# Mutations in a minibinder against cysteine dioxygenase

The target is cysteine dioxygenase from Thermomonosporaceae.

Target sequence: MVPDLTMRGQDDPHGRTITARPPTVGQLAARVRDLAARPSDWWRRVVFDDAGPVHVPLDAPDGVRLWLTTWPPGHGATVHGQVSTLLAGELAEVAIAADGVTERPLRANRVRVHGGPQTLTNPGPAFAVSLHAA

Starting binder sequence: MKKLHVLSESKQASKKGKPLILLLYDPDDPGTNAIVAVKGLTYESLEDLREKLKERFGAKSDKELLEKLAEKAGINPESYDELVFEEED

Backbone model:
Amino acid sequence: MVPDLTMRGQDDPHGRTITARPPTVGQLAARVRDLAARPSDWWRRVVFDDAGPVHVPLDAPDGVRLWLTTWPPGHGATVHGQVSTLLAGELAEVAIAADGVTERPLRANRVRVHGGPQTLTNPGPAFAVSLHAA
Amino acid sequence: MKKLHVLSESKQASKKGKPLILLLYDPDDPGTNAIVAVKGLTYESLEDLREKLKERFGAKSDKELLEKLAEKAGINPESYDELVFEEED
Repeated sequence: MVPDLTMRGQDDPHGRTITARPPTVGQLAARVRDLAARPSDWWRRVVFDDAGPVHVPLDAPDGVRLWLTTWPPGHGATVHGQVSTLLAGELAEVAIAADGVTERPLRANRVRVHGGPQTLTNPGPAFAVSLHAA
Repeated sequence: MKKLHVLSESKQASKKGKPLILLLYDPDDPGTNAIVAVKGLTYESLEDLREKLKERFGAKSDKELLEKLAEKAGINPESYDELVFEEED
């Protein structure tokens, strides 16, 4: 059944308000930046599990997905989000290219924008926490 | 005079046999955030927490506790002069 998708794709050349508009990357970045500045606003929501990364959804306005990810030392995962920042500990982005694997350390509390999935790993001795939005 | 903050989980969480989770942070430098987990520790007040952490980490003074917690968390202890304890609401 595809009546809404078919009509929407054909009858909405300008993105009229027949569907909710997603937030802009700038709005996502501002939301992430504001929350990252106040540890008391996100700290209670973190969940730690030695077995691997844990994703914890946070309350967010309609159309925004916002979540924390906790990372045990030595663990990694691929994350799907448009915007992210490192809140605690250490993370590195893993990139695989034809000439090998690179790891690039993330800067703490630096908001980053992404065009696709990211592979992150925790090279440090303590848990890491990151904040993501889409 | 630079202060390193220690935000602790509530006393109730520490009583369930789970590790006590501490967030070490500097309000003026968000890049300092670090998490320390301490097994088998419960406390009745923030002063009790401070003293129990000294015992657990083998620290003889508040300054030595700062050094040991910072090392555990990957924070440069020489950047800070004092620990300030807080409990999560």

Every structure and effect described here is a computed prediction, not a measurement.

## Step 1: S8V

The mutation S8V, in the binder's first strand, leaves computed binding about the same. Serine makes no lasting contact with the target, and valine only grazes target W43, so the added hydrophobic surface appears to go largely unused. The starting design is kept.

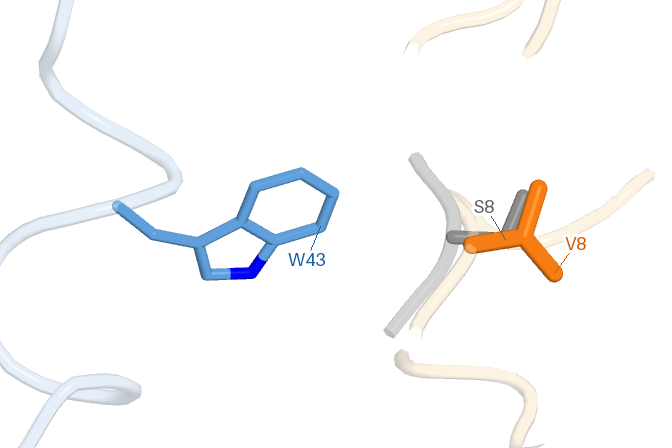
S8V beside target W43, with the old side chain in gray, the new one in orange and the target in blue. The close-ups each come from a single predicted structure, whose polar contacts are dashed; only those that persist from model to model count as bonds in the text.

## Step 2: I35V

I35V, in the third strand, brings no clear predicted gain or loss. Isoleucine rests against target W43, F48 and A88, whereas the shorter valine reaches only F48. The contacts do not explain why this costs so little. I35 stays.

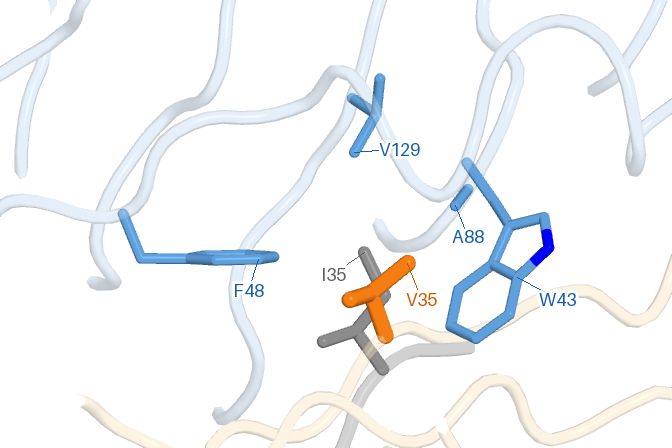
I35V with target W43, F48, A88 and V129.

## Step 3: L22V and N33F

With L22V in the second strand and N33F in a loop, computed binding goes down sharply. Binder L22 only skims target W43, but N33 hydrogen-bonds to the backbone of target L87 and G89 and lies against L87 and A88. The variant cannot be placed reliably on the target, and this step alone cannot divide the loss between the mutations. Neither is kept.

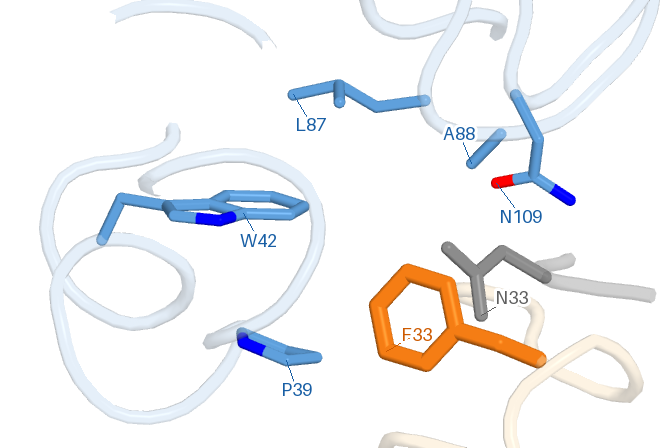
N33F with target P39, W42, L87, A88 and N109.

## Step 4: N33F

N33F alone gives a predicted loss and is dropped. The binder's position is again uncertain, but phenylalanine cannot replace the hydrogen bond from the asparagine side chain to the backbone of target L87, a likely cause. The larger loss in step 3 suggests that L22V adds a cost of its own.

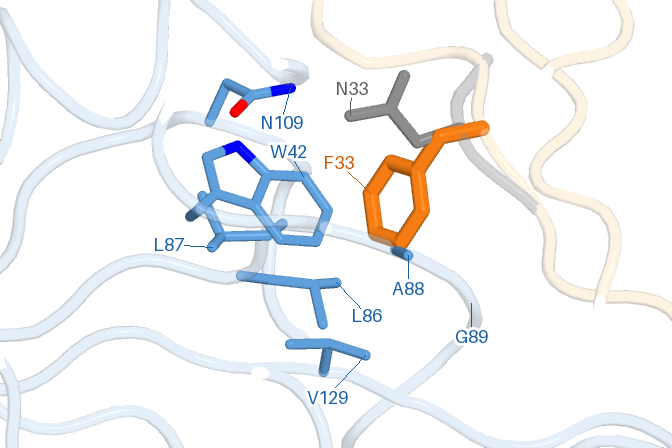
N33F laid onto the earlier design's pose, near target W42, L87, A88, G89 and N109.

## Step 5: L23R

Computed binding holds roughly steady with L23R, in the second strand. Leucine contacts target W42 and W43, while arginine contacts P39 and W43, and binder N33 loses touch with target A88. Arginine's long aliphatic stem may partly stand in for leucine. L23 is retained.

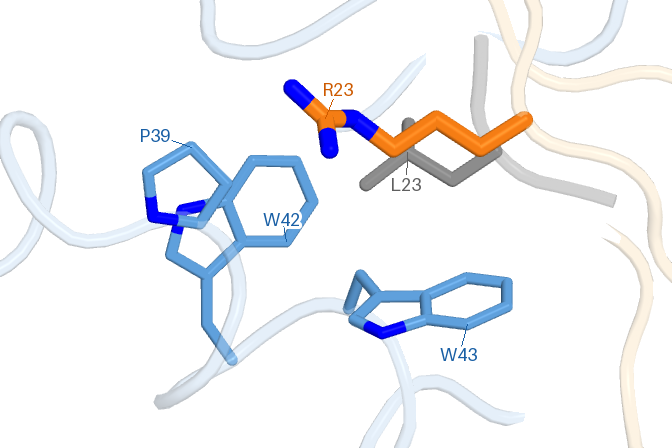
L23R with target P39, W42 and W43.

## Step 6: E88V

E88V, in the binder's C-terminal loop, produces a large predicted gain. Glutamate lies against target W43 and R44, forming a salt bridge with R44 and a hydrogen bond to its backbone. Valine gives up the salt bridge, still touches both residues and hydrogen-bonds to R44 through its own backbone. Binder I35 also gains contact with target F127.

A compact nonpolar group probably suits the tryptophan ring and arginine stem better than a carboxylate, which is costly to strip of water. This variant becomes the best design so far.

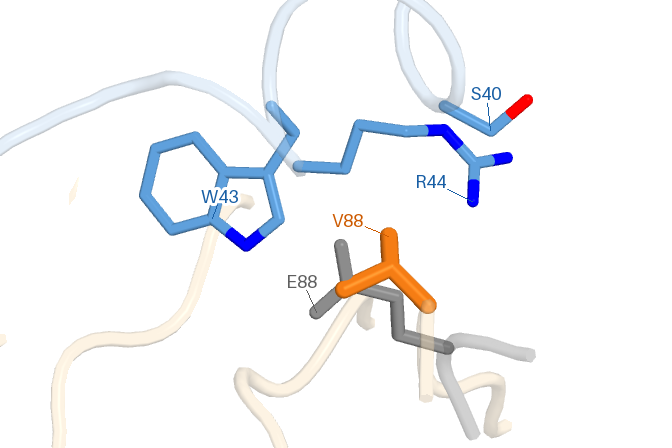
E88V with target S40, W43 and R44.

## Step 7: S8V

On the design carrying V88, S8V leaves computed binding essentially unchanged. Serine and valine both make only glancing contact with target W43, so this side chain seems to contribute little. S8 stays.

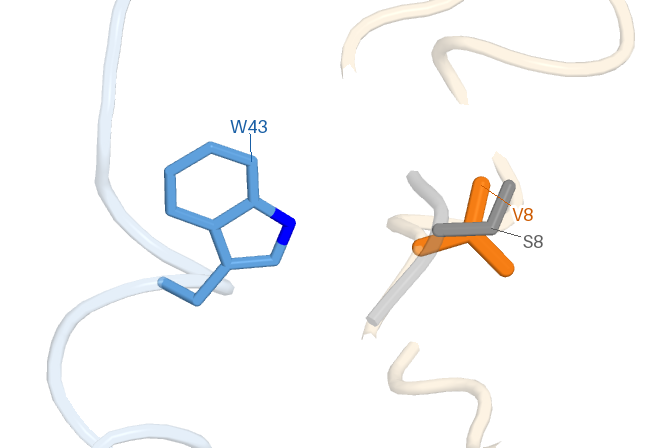
S8V next to target W43.

## Step 8: N33I

A large predicted loss follows N33I. In the best design so far, N33 hydrogen-bonds to the backbone of target L87 and sits against target A88; with isoleucine, no dependable bound arrangement emerges. Both an aromatic and a branched hydrophobic replacement now fare poorly, which points to a need for the polar amide. N33 is kept.

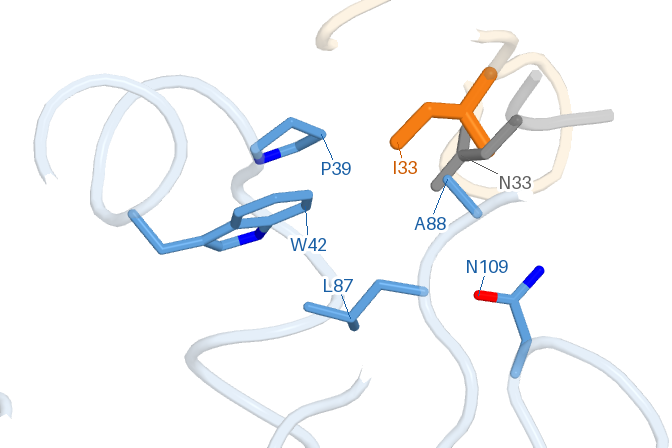
N33I with target P39, W42, L87, A88 and N109.

## Step 9: V88Y

Computed binding goes down with V88Y. Tyrosine still meets target W43 and R44, but the backbone hydrogen bond to R44 disappears. The bulky ring may shift the binder's tail away from the fit that valine allows. The mutation is not carried forward.

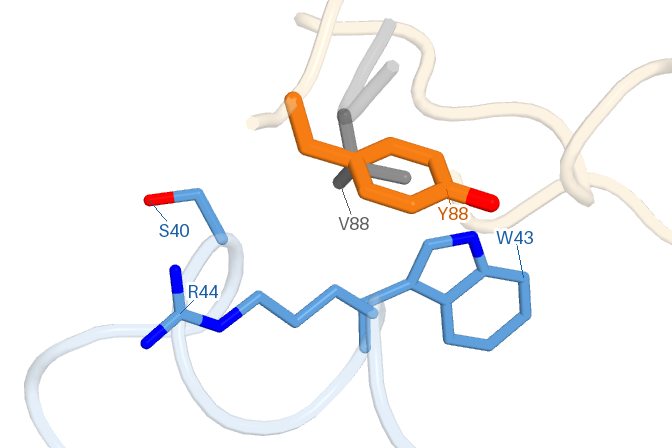
V88Y with target S40, W43 and R44.

## Step 10: V88A

V88A also brings a predicted loss. Alanine hardly reaches target W43 and R44, and the hydrogen bond to R44 is gone, as is the one from the backbone of binder P30 to target N109. Taken with tyrosine, this suggests that the site prefers a nonpolar side chain of intermediate size. V88 remains.

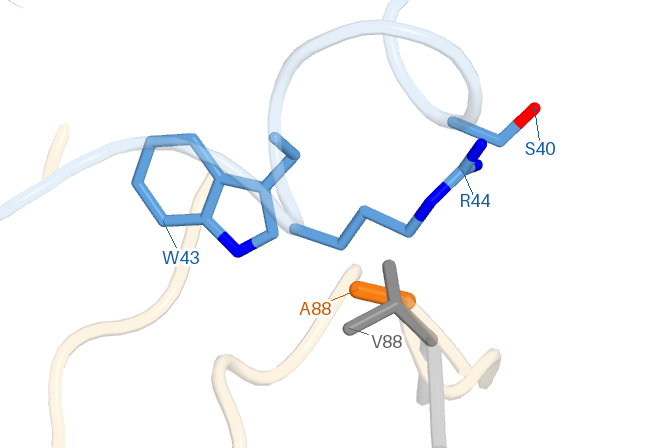
V88A with target S40, W43 and R44.

## Step 11: L7W and E9Y

Combining L7W in the first strand with E9Y in the following loop sends computed binding far down. L7 contacts target S40 and W43, and its backbone hydrogen-bonds to W43. Tryptophan adds target P39 but lacks that bond, while Y9 presses against W43, which E9 only brushes.

Elsewhere, binder L23 loses target W42, and binder P30 loses target N109. The new rings may crowd W43 and displace the binder, though neither mutation can be singled out. Both are discarded.

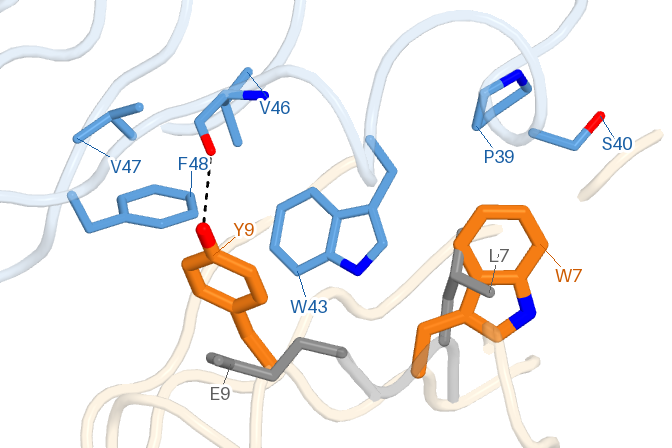
L7W and E9Y with target P39, S40, W43, V46, V47 and F48.

## Step 12: L22D

L22D results in a large predicted loss and is dropped. Leucine has only marginal contact with target W43, and the variant has no reliable placement, so the contacts do not explain the result. Aspartate is charged and poorly suited to strands, so it may disturb the binder's own fold.

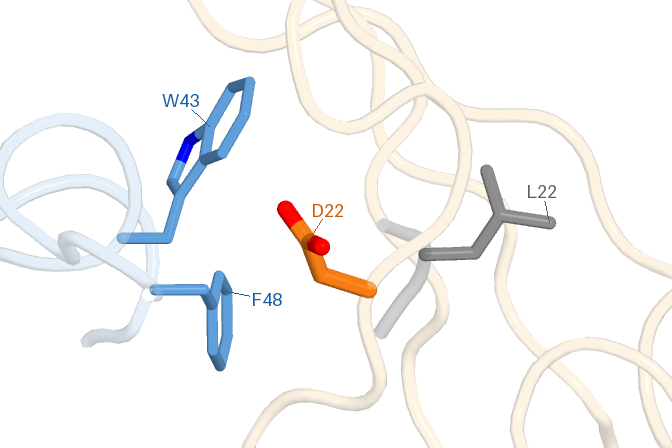
L22D with target W43 and F48.

## Step 13: L7V

Computed binding goes down steeply with L7V. Valine still touches target W43, but loses both the contact with target S40 and the backbone hydrogen bond to W43. It is probably too short to span this part of the target helix. L7 stays in the best design so far.

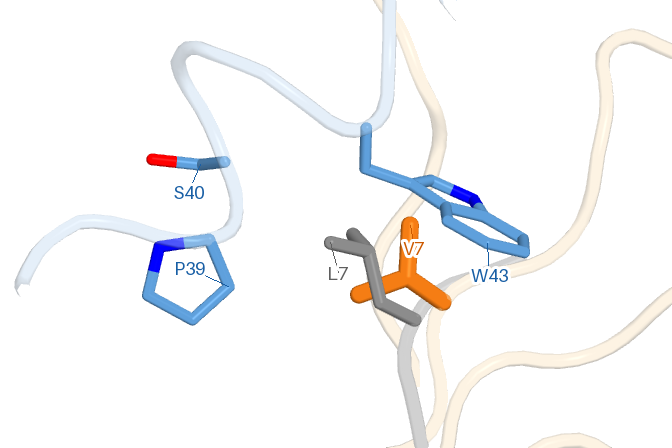
L7V with target P39, S40 and W43.

## Step 14: L7M and K18M

Together, L7M and the loop mutation K18M yield a predicted gain. M7 keeps contact with target S40 and W43 and extends to P39, although the backbone hydrogen bond is absent in this structure. K18 has no persistent partner, whereas M18 lies across target F48, D49, D50 and F127.

Long, flexible, nonpolar side chains plausibly suit both surfaces, but their separate contributions are unknown. Both mutations join V88 in the best design so far.

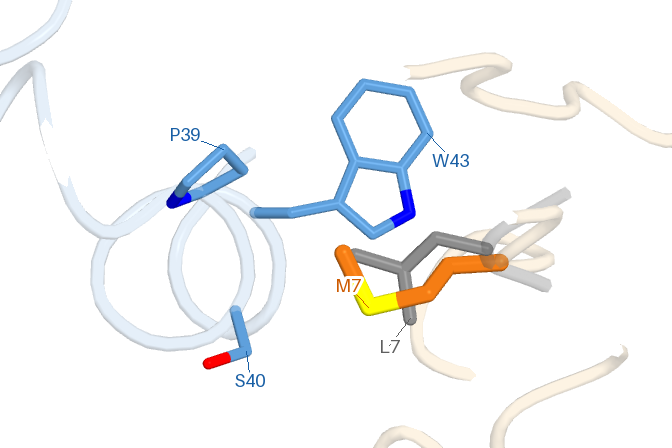
L7M with target P39, S40 and W43.

## Step 15: M18E and L23F

The pair M18E and L23F causes a large predicted loss. E18 keeps none of methionine's steady contacts, perhaps because target D49 and D50 repel it. F23 retains target W42 and W43 and adds P39.

Binder N33 gains a backbone hydrogen bond with target G89, but binder I21 loses target F127, binder Y25 loses target P39, and binder P30 loses its hydrogen bond to target N109. Either mutation could be responsible, and neither is kept.

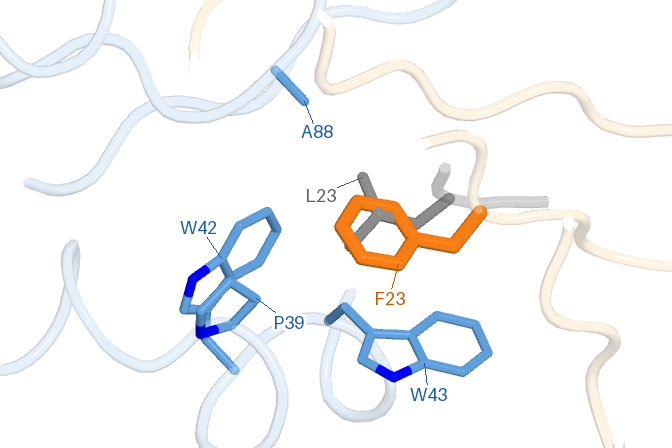
L23F with target P39, W42, W43 and A88.

## Step 16: I21Q

Computed binding goes up with I21Q, in the second strand. Glutamine touches target W43, F48 and F127, just as isoleucine does, and a new hydrogen bond joins the backbones of binder A13 and target F48. A side chain that does not branch near the backbone may let the binder's loop settle closer to the target. The mutation is kept.

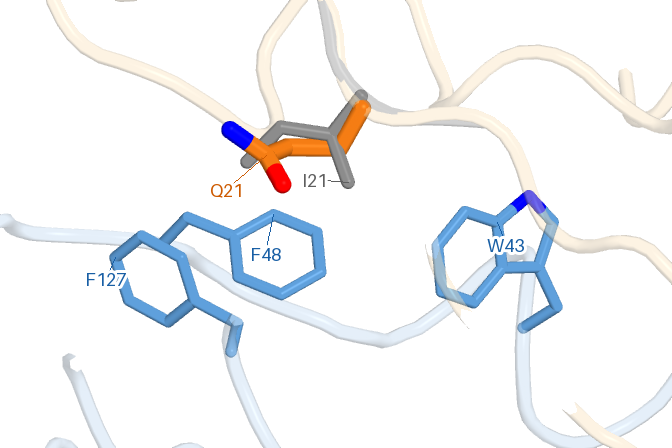
I21Q with target W43, F48 and F127.

## The design with L7M, K18M, I21Q and E88V

The best design overall carries L7M, K18M, I21Q and E88V. It shows a large predicted gain over the start, and its interface is modelled with confidence.

Final binder sequence: MKKLHVMSESKQASKKGMPLQLLLYDPDDPGTNAIVAVKGLTYESLEDLREKLKERFGAKSDKELLEKLAEKAGINPESYDELVFEEVD

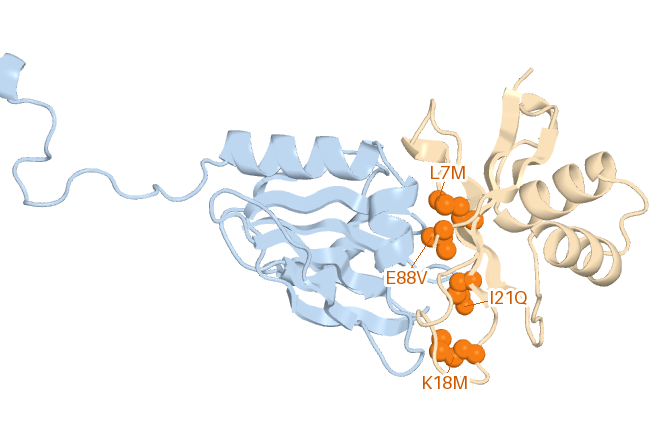
The final complex, with the target in pale blue, the binder in pale orange and the side chains changed by L7M, K18M, I21Q and E88V as orange spheres.

## What the predictions favor

The predictions favor a binder that covers the target's aromatic surface around W43, F48 and F127. Binder M7, Q21, L23, I35 and V88 surround W43, while M18, Q21 and I35 cover F48 and F127. Polar contacts border this patch: binder N33 and A13 hydrogen-bond to the target backbone, and binder K15 forms a salt bridge with target D49.

On the binder, position 88 does best with a medium-sized nonpolar side chain, valine outranking glutamate, alanine and tyrosine. Position 7 appears to need the reach of leucine or methionine, and methionines at 7 and 18 are favored as a pair. Glutamine is preferred to isoleucine at 21, and position 33 favors asparagine with its side-chain hydrogen bond. S8V, L23R and I35V are tolerated without predicted benefit.

The predictions argue against hydrophobic replacements for N33, a shorter side chain at 7 and aspartate at 22. They also disfavor L7W with E9Y and M18E with L23F, although those losses are known only for the pairs.